Changes to a minibinder against an ankyrin repeat-like protein

The target is an ankyrin repeat-like protein from the plant order Ericales, possibly a single domain of a longer chain. The site spans helices and loops, with a hydrophobic surface bordered by charged side chains. All structures and binding changes described here are computed predictions, not experimental observations.

Target sequence: MASSGTVCTRSITISHSVAFRAALNWNADSLSVIRRFLSHQPQGLTQLDGQGNTILHFLALDGNANALKQLFEDRLLTNQDLRSRNSRGDTVLHEAARFGKRDVAEMILEKEKDLLSARNHLGETPLYTAAACGTEAVFDLLQVNVGREEVILTRNDGCTVLHAAVTREHYSELL

Starting binder: MLRFILRIAEFALEVAELSGLAEFEYSIRPIDDDDDDDDDDDGALYDINIRFIPNGKEIPYHALKRLN

Computed backbone of the complex, before any changes:
Amino acid sequence: MASSGTVCTRSITISHSVAFRAALNWNADSLSVIRRFLSHQPQGLTQLDGQGNTILHFLALDGNANALKQLFEDRLLTNQDLRSRNSRGDTVLHEAARFGKRDVAEMILEKEKDLLSARNHLGETPLYTAAACGTEAVFDLLQVNVGREEVILTRNDGCTVLHAAVTREHYSELL
Amino acid sequence: MLRFILRIAEFALEVAELSGLAEFEYSIRPIDDDDDDDDDDDGALYDINIRFIPNGKEIPYHALKRLN
């Protein structure tokens, strides 16, 4: 999917690239930039890069639970926004699992618990992703929240969370 | 890392047993490592076997892996 090169570049609107950089290089001004960006969004979050990531995917990757909390308190995000998927089919909970961001994962679960069972394009749940990436704190969080059904163990090809953990696929190579 | 992998293995065993739909067995055993001449950060060599039998069909996995 092509990155969105079409952005509003007026003084009262924030472009995709400005919002992207504010999320990526979080600083004292970033929250105000993101607030302004989100205030001008139509329903649903805009994808910011060529991998289909939204601002929420970047906040989850970075572990910025405080920014997420403040954006929800400002009512600039809804729980439905947490269901956004990137080009891999990953939700923000997958991203938190991939990068081991427990505080973000806890916040997501408090708002949208059924994301525990969300499957990306390979059929991986966030629990599977945590096992594959070796992110122990998030795996431990998720395992106490999931049901004890066979389906929770596997992705589409039948590999279980144990297969994922011992294979150590490079899901978190950006770390 | 080995401790985390063992916790995942025990979780998977619990789920398989409680679900009643599949058998899940594993073994992770250290072996004599003639190739352990790199450095200690790579960990010891392990013989890993996983048997997952959903609905009576086995999905076997076997590997030799360095775990730290």
């Amino acid at each position: 999917m092509a990155s969105s090169g079409t952005v509003c570049t007026r003084s009262i609107t924030i472009s995709h690239s400005v919002a992207f950089r504010a999320a990526l290089n979080w600083n004292a001004d970033s929250l105000s930039v993101i607030r302004r960006f989100l205030s001008h969004q139509p329903q649903g979050l805009t994808q910011l890069d060529g991998q289909g990531n939204t601002i929420l995917h970047f906040l989850a990757l970075d572990g910025n639970a405080n920014a997420l909390k403040q954006l929800f308190e400002d009512r600039l995000l809804t729980n439905q926004d947490l269901r956004s998927r990137n080009s891999r089919g990953d939700t923000v909970l997958h991203e938190a699992a991939r990068f081991g961001k427990r505080d973000v994962a806890e916040m997501i679960l408090e708002k949208e618990k059924d994301l525990l069972s969300a499957r990306n394009h390979l059929g991986e749940t966030p629990l599977y992703t945590a096992a594959a990436c070796g992110t122990e704190a998030v795996f431990d969080l998720l395992q106490v929240n999931v049901g004890r059904e066979e389906v929770i163990l596997t992705r589409n090809d039948g590999c279980t969370v144990l297969h994922a953990a011992v294979t150590r696929e490079h899901y978190s190579e950006l770390l | 890392m080995l401790r985390f992998i063992l916790r995942i293995a025990e979780f998977a065993l619990e789920v398989a047993e409680l679900s009643g739909l599949a058998e899940f067995e594993y073994s992770i055993r250290p072996i004599d490592d003639d190739d352990d001449d790199d450095d200690d950060d790579d960990g010891a060599l392990y013989d890993i076997n996983i048997r997952f039998i959903p609905n009576g069909k086995e999905i076997p996995y076997h590997a030799l892996k360095r775990l730290n």

Below, residues with three-digit numbers belong to the target and all others to the binder. The binder's helix lays F4, I8, F11 and V15 across a surface that includes F139, L153, V161 and L162, while R7 pairs with E136 and D140, and E14 with R148. Its strands cover L162, H163 and V166. Each variant is made from, and compared with, the best design so far, called the incumbent.

As a result of L2I, D42G and I59V, predicted affinity roughly holds. Positions 2 and 42 stay out of contact. In the third strand, I59 only grazes G158 and H163, whereas V59 rests against both and C159 and forms a backbone hydrogen bond to H163. The loss of I5's contact with V166 may offset this. The incumbent stays.

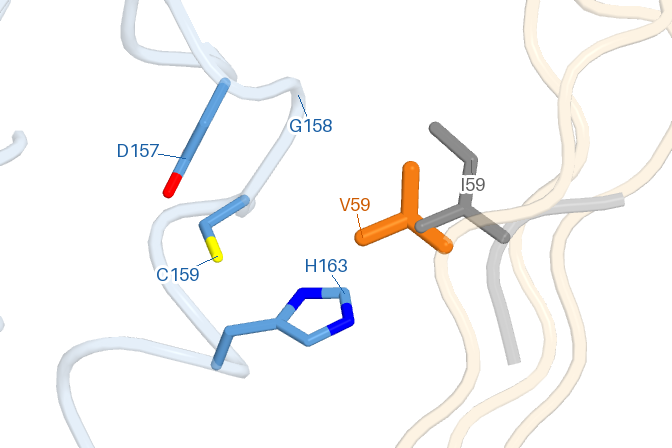
I59V near G158, C159 and H163, with the old side chain gray, the new one orange and target residues blue. Here and below, any dashes link polar atoms that lie close in one sampled model; the description keeps to bonds found in a majority of the models.

Once E17D and F52Y are made, the modelled interaction is about as strong as before. Position 17 makes no lasting contact either way. Y52, in the second strand, keeps the packing on E150, T154 and T160 and adds a hydrogen bond to E150, perhaps worth little in competition with water. Neither change is kept.

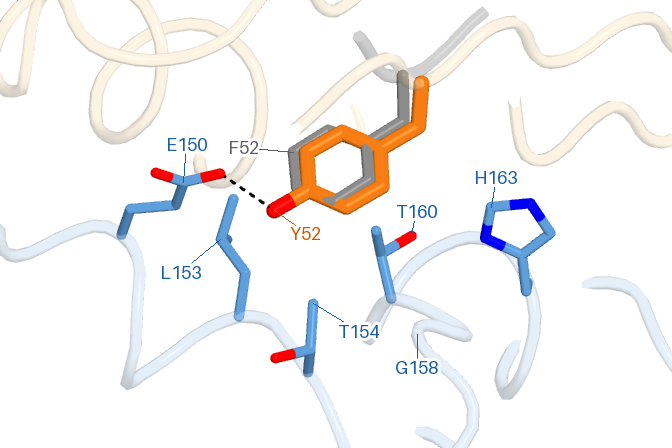
F52Y beside E150, T154 and T160.

The combination I8V, A12H and L21E is flagged for a large predicted loss of affinity. V8 no longer reaches A131, H12 presses on L153 and T160 where alanine hardly met the target, and loop residue 21 loses its slight contact with E150. F11, E14 and V15 all part from R148. The histidine may wedge the helix away, or E150 may repel the new glutamate. The variant is dropped.

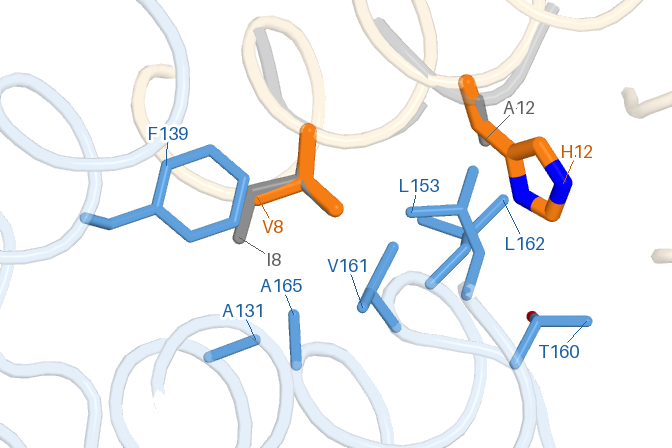
I8V and A12H among F139, L153, T160 and L162.

With I5K, A22I and Y26W, predicted binding falls sharply and no reliable bound arrangement emerges. In the incumbent, I5 lies on V166, A22 brushes E150 and Y26 lies on L162. A charge facing valine or added bulk at the other two positions could be responsible. None is kept.

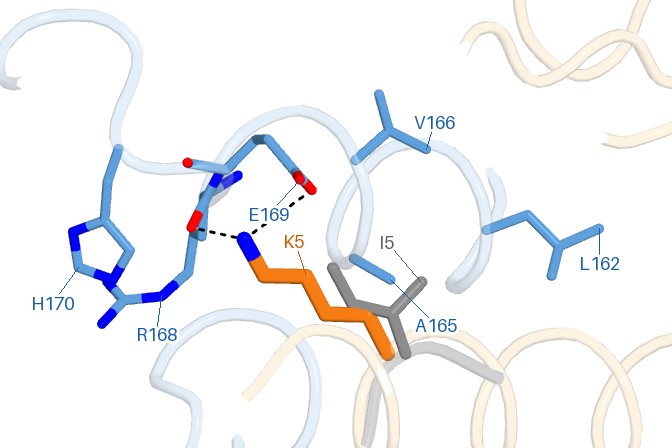
I5K near L162, A165 and V166.

Once F4Y, F11H and A12F are made, the modelled interaction is severely undermined, and the binder's placement is uncertain. F11 normally nestles among L127, F139, Q143, V146, R148 and L153, a largely nonpolar setting that probably suits histidine poorly. F12 may also crowd L153 and V161, and Y4 adds a hydroxyl to the ring covering G134, E136 and F139. The incumbent stands.

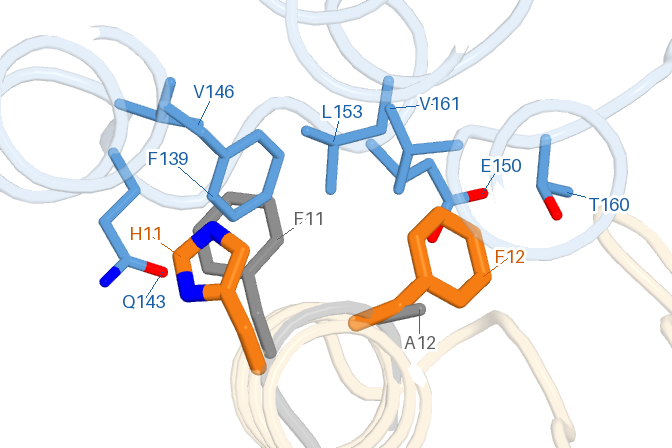
F11H and A12F near F139, L153 and V161.

For A9V with E14R, the prediction is a large loss of affinity, without a dependable model of the complex. A9 sits against L162, where valine may not fit. R14 would replace the salt bridge to R148 with a meeting of like charges. Both changes are discarded.

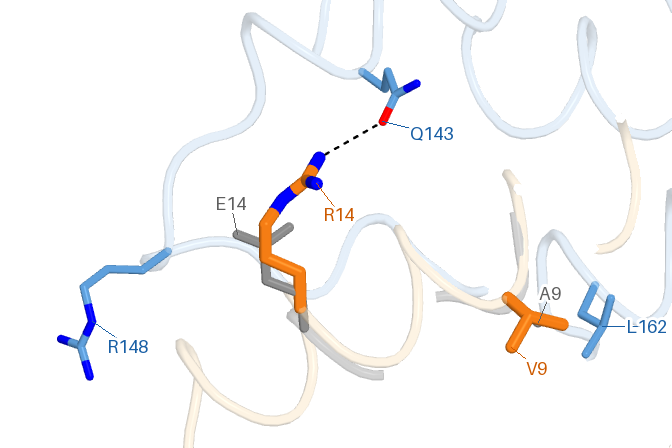
E14R and A9V with R148 and L162.

As a result of F4M, I5W and R7H, computed affinity drops steeply, and no convincing complex forms. Histidine is shorter than arginine and mostly neutral, so it is unlikely to maintain the salt bridges to E136 and D140. The variant also removes the ring lying on F139 and puts a bulky one opposite V166. It is set aside.

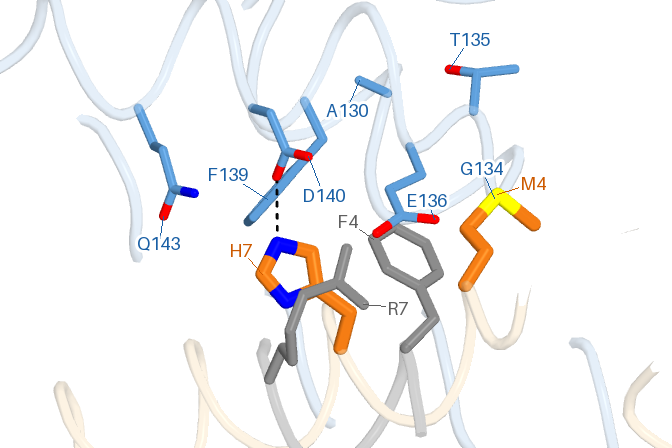
F4M and R7H near E136, F139 and D140.

Once I5Y and V15N are made, predicted binding is much weaker and the binding mode is unresolved. V15 normally lies against R148, E149, I152 and L153, and a polar amide probably covers the last two poorly. Tyrosine may also be too large where I5 meets V166. The incumbent is unchanged.

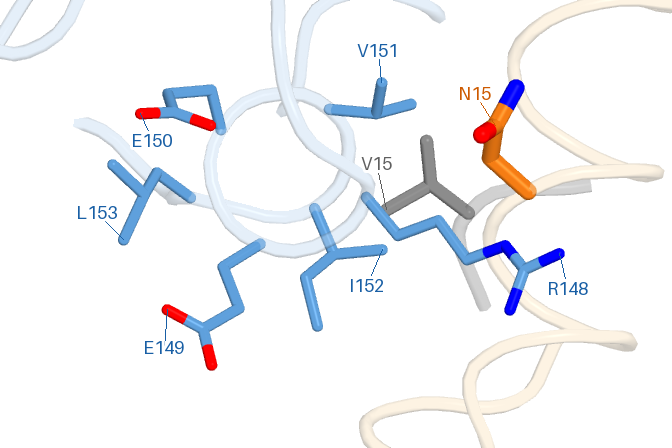
V15N beside R148, I152 and L153.

Together, F4Y, I8T and E14R signal a large predicted loss, with no trustworthy placement on the target. Threonine would bring a hydroxyl into the hydrophobic patch of A131, F139, V161, L162 and A165 that I8 fills. F4Y and E14R have each appeared in another poor variant, but never alone, so the cause remains open. Nothing is carried forward.

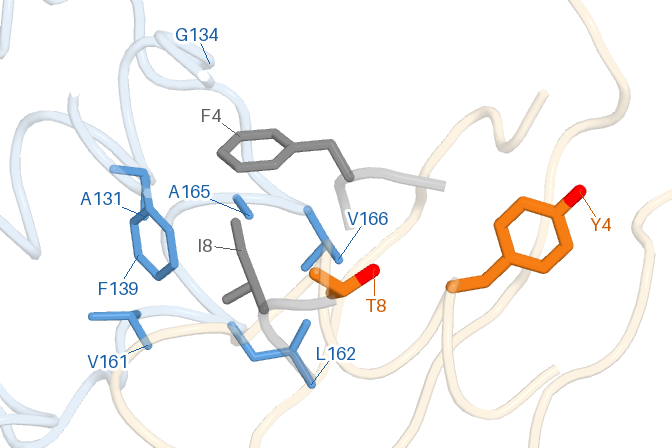
I8T and F4Y near F139, V161 and L162, with the variant laid onto the earlier design's pose.

With I8V, L18Q and F52Y, predicted affinity is essentially level. V8 gives up A131, which F4 now touches, but keeps the rest of its patch. Q18 lies along R148 as leucine did, and Y52 again hydrogen bonds to E150. Valine's tolerance here suggests that A12H or L21E drove the earlier loss. The incumbent remains.

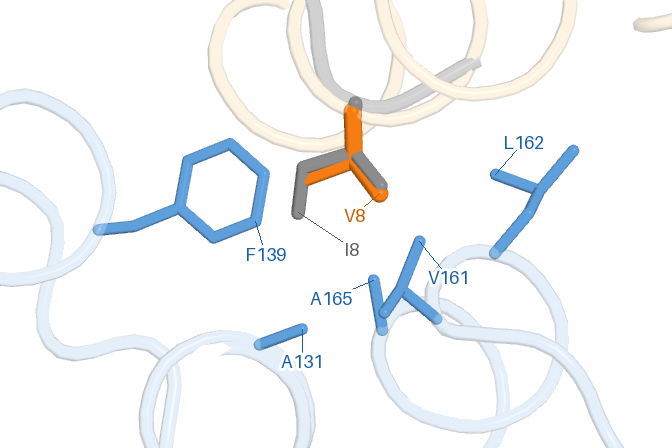
I8V among A131, F139, V161 and L162.

Once F4K, V15F and Y61S are made, the computed interaction is greatly weakened, and the binder finds no clear position. Lysine cannot supply F4's flat face against G134 and F139, phenylalanine may overfill the space by I152 and L153, and serine is probably too short to cover H163 and V166 as Y61 does. The variant is abandoned.

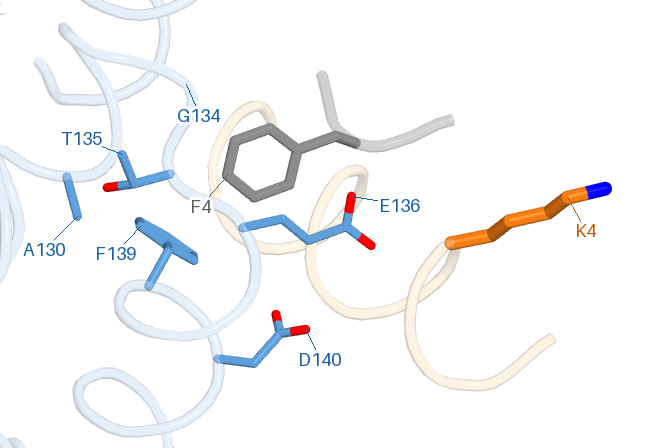
F4K near G134, E136 and F139, with the variant laid onto the earlier design's pose.

The set R7I, F11D and A22V is marked by a severe predicted loss, with no credible bound structure. I7 cannot form salt bridges to E136 and D140, and D11 would bury a charge near L127, F139 and L153. Either seems more disruptive than enlarging A22 at the edge by E150. None is retained.

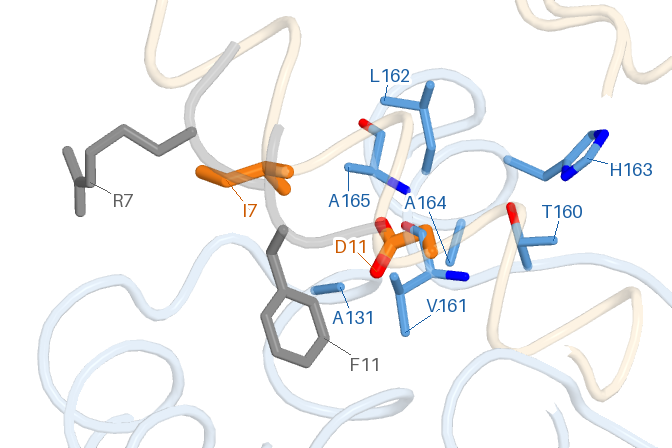
F11D and R7I, with A131, V161 and L162 drawn and the variant laid onto the earlier design's pose.

As a result of I8L, E14Q and A22V, modelled affinity decreases greatly. L8 touches A131 and F139 but loses V161, L162 and A165, suggesting that shape matters as well as hydrophobicity. Neutral Q14 loses the salt bridge to R148, and F11 slips from V146 and R148. V22's closer contact with E150 evidently does not compensate, and the incumbent stays.

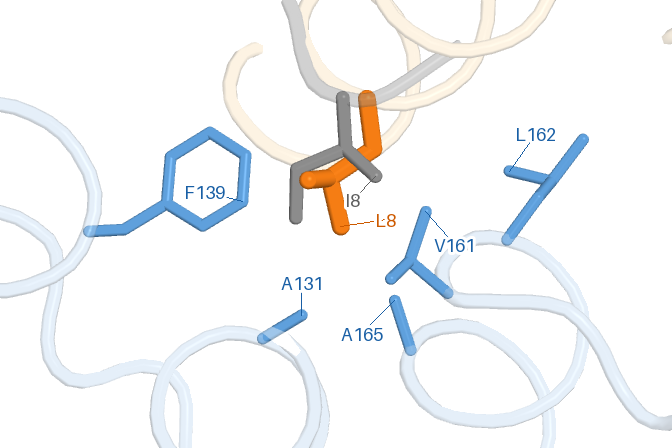
I8L among A131, F139, V161 and L162.

Once D36A and L64K are made, the predicted interaction is largely preserved. Neither the loop position 36 nor the strand position 64 engages the target before or after, which fits the outcome. The changes are not adopted.

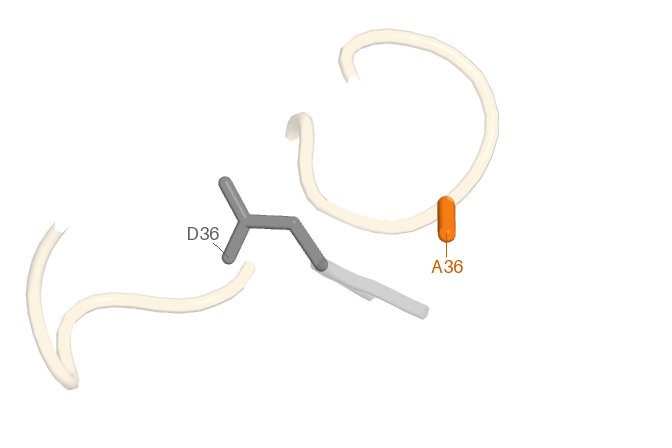
D36A, with the old binder laid onto the new pose and no target residue close enough to draw.

For D34E, P54K and P60T, the prediction is a gain in affinity. P54, in the second strand, only skims E150, whereas K54 lies against it and forms a salt bridge. T60 comes into light contact with H163, and position 34 stays clear of the target. The charge pair is a plausible cause, although replacing prolines may also relax the strands. This variant becomes the incumbent.

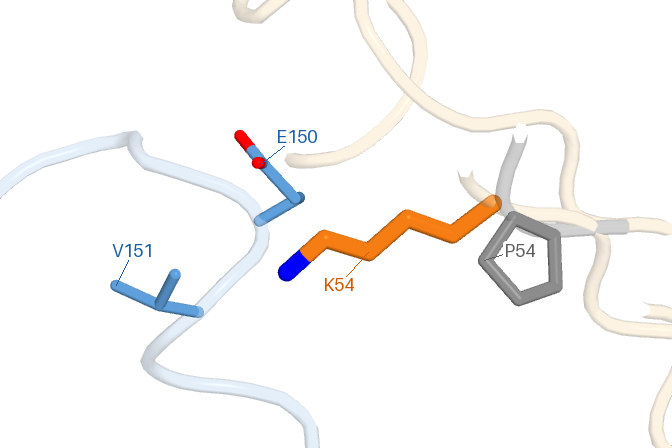
P54K beside E150 and V151.

With Y26P, I59F and R66L, computed affinity decreases. P26 still touches L162, position 66 remains out of contact, and F59 adds D157 and a backbone hydrogen bond to H163. However, A22 and K54 lose their packing on E150, and Y61 leaves H163. Proline, which lacks a backbone amide hydrogen, may distort the first strand. The incumbent is kept.

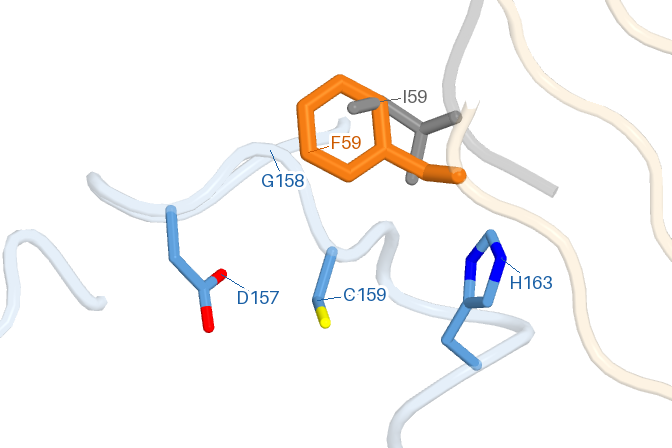
I59F near D157, G158 and H163.

Once F24L and I59V are made, the modelled interaction is strengthened. In the first strand, L24 keeps L162 but gives up T160. V59 extends the contact with G158 to C159 and H163, with a backbone hydrogen bond to the latter, while Y61 leaves H163. I59V made these contacts earlier without a net gain, so the benefit may depend on L24 or on the changes adopted since. Both enter the new incumbent.

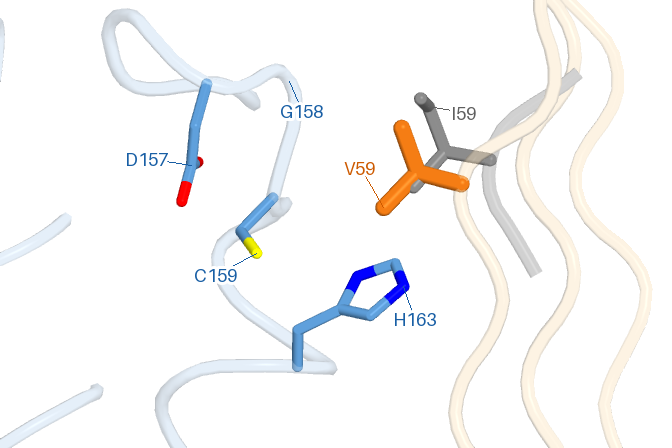
I59V beside G158, C159 and H163.

The pair A22Y and Y26L is flagged for a large predicted loss. Y22 lacks alanine's contact with E150, and S19 loses that residue too. L26 still meets L162, but L24 no longer does. The larger loop residue or the missing strand ring may shift this side of the binder. Neither change is kept.

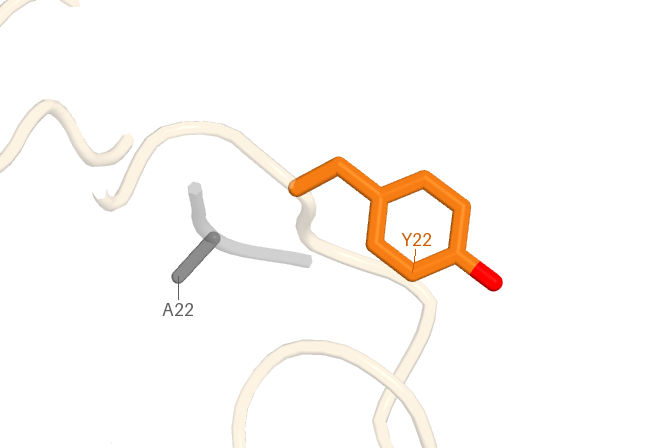
A22Y, with the old binder laid onto the new pose and no target residue close enough to draw.

The best design carries F24L, D34E, P54K, I59V and P60T. It is predicted to bind far better than the starting design, with a confidently modelled interface.

Final binder: MLRFILRIAEFALEVAELSGLAELEYSIRPIDDEDDDDDDDDGALYDINIRFIKNGKEVTYHALKRLN

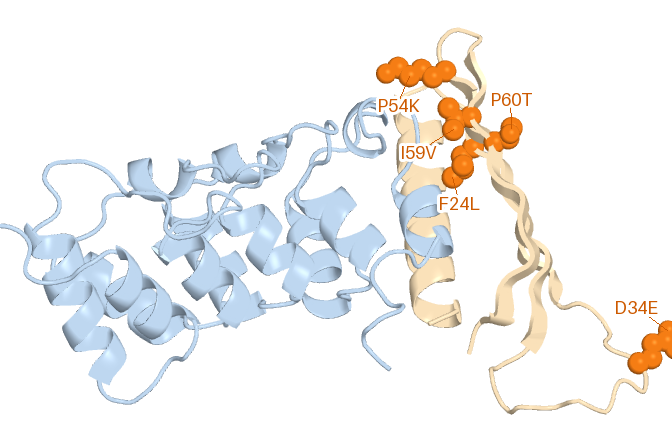
The final complex, with the target pale blue, the binder pale orange and side chains that differ from the start as orange spheres.

The predictions favor a helix with a closely fitted hydrophobic face: phenylalanine at 4 and 11 around F139, isoleucine or valine at 8 against V161 and L162, I5 on V166, V15 against I152 and L153, and small residues at 9 and 12. At the rim they favor complementary charges, with R7 for E136 and D140, E14 for R148 and K54 for E150. From the strands, they favor L24, Y26 and I50 over L162, an aromatic ring at 52, and V59 with its backbone bonded to H163. Because changes came in groups, these individual preferences are inferences. The predictions argue against polar or charged groups on the hydrophobic face, removal of the rim charge pairs, extra bulk at 5, 12, 15 or 22, and replacement of Y26.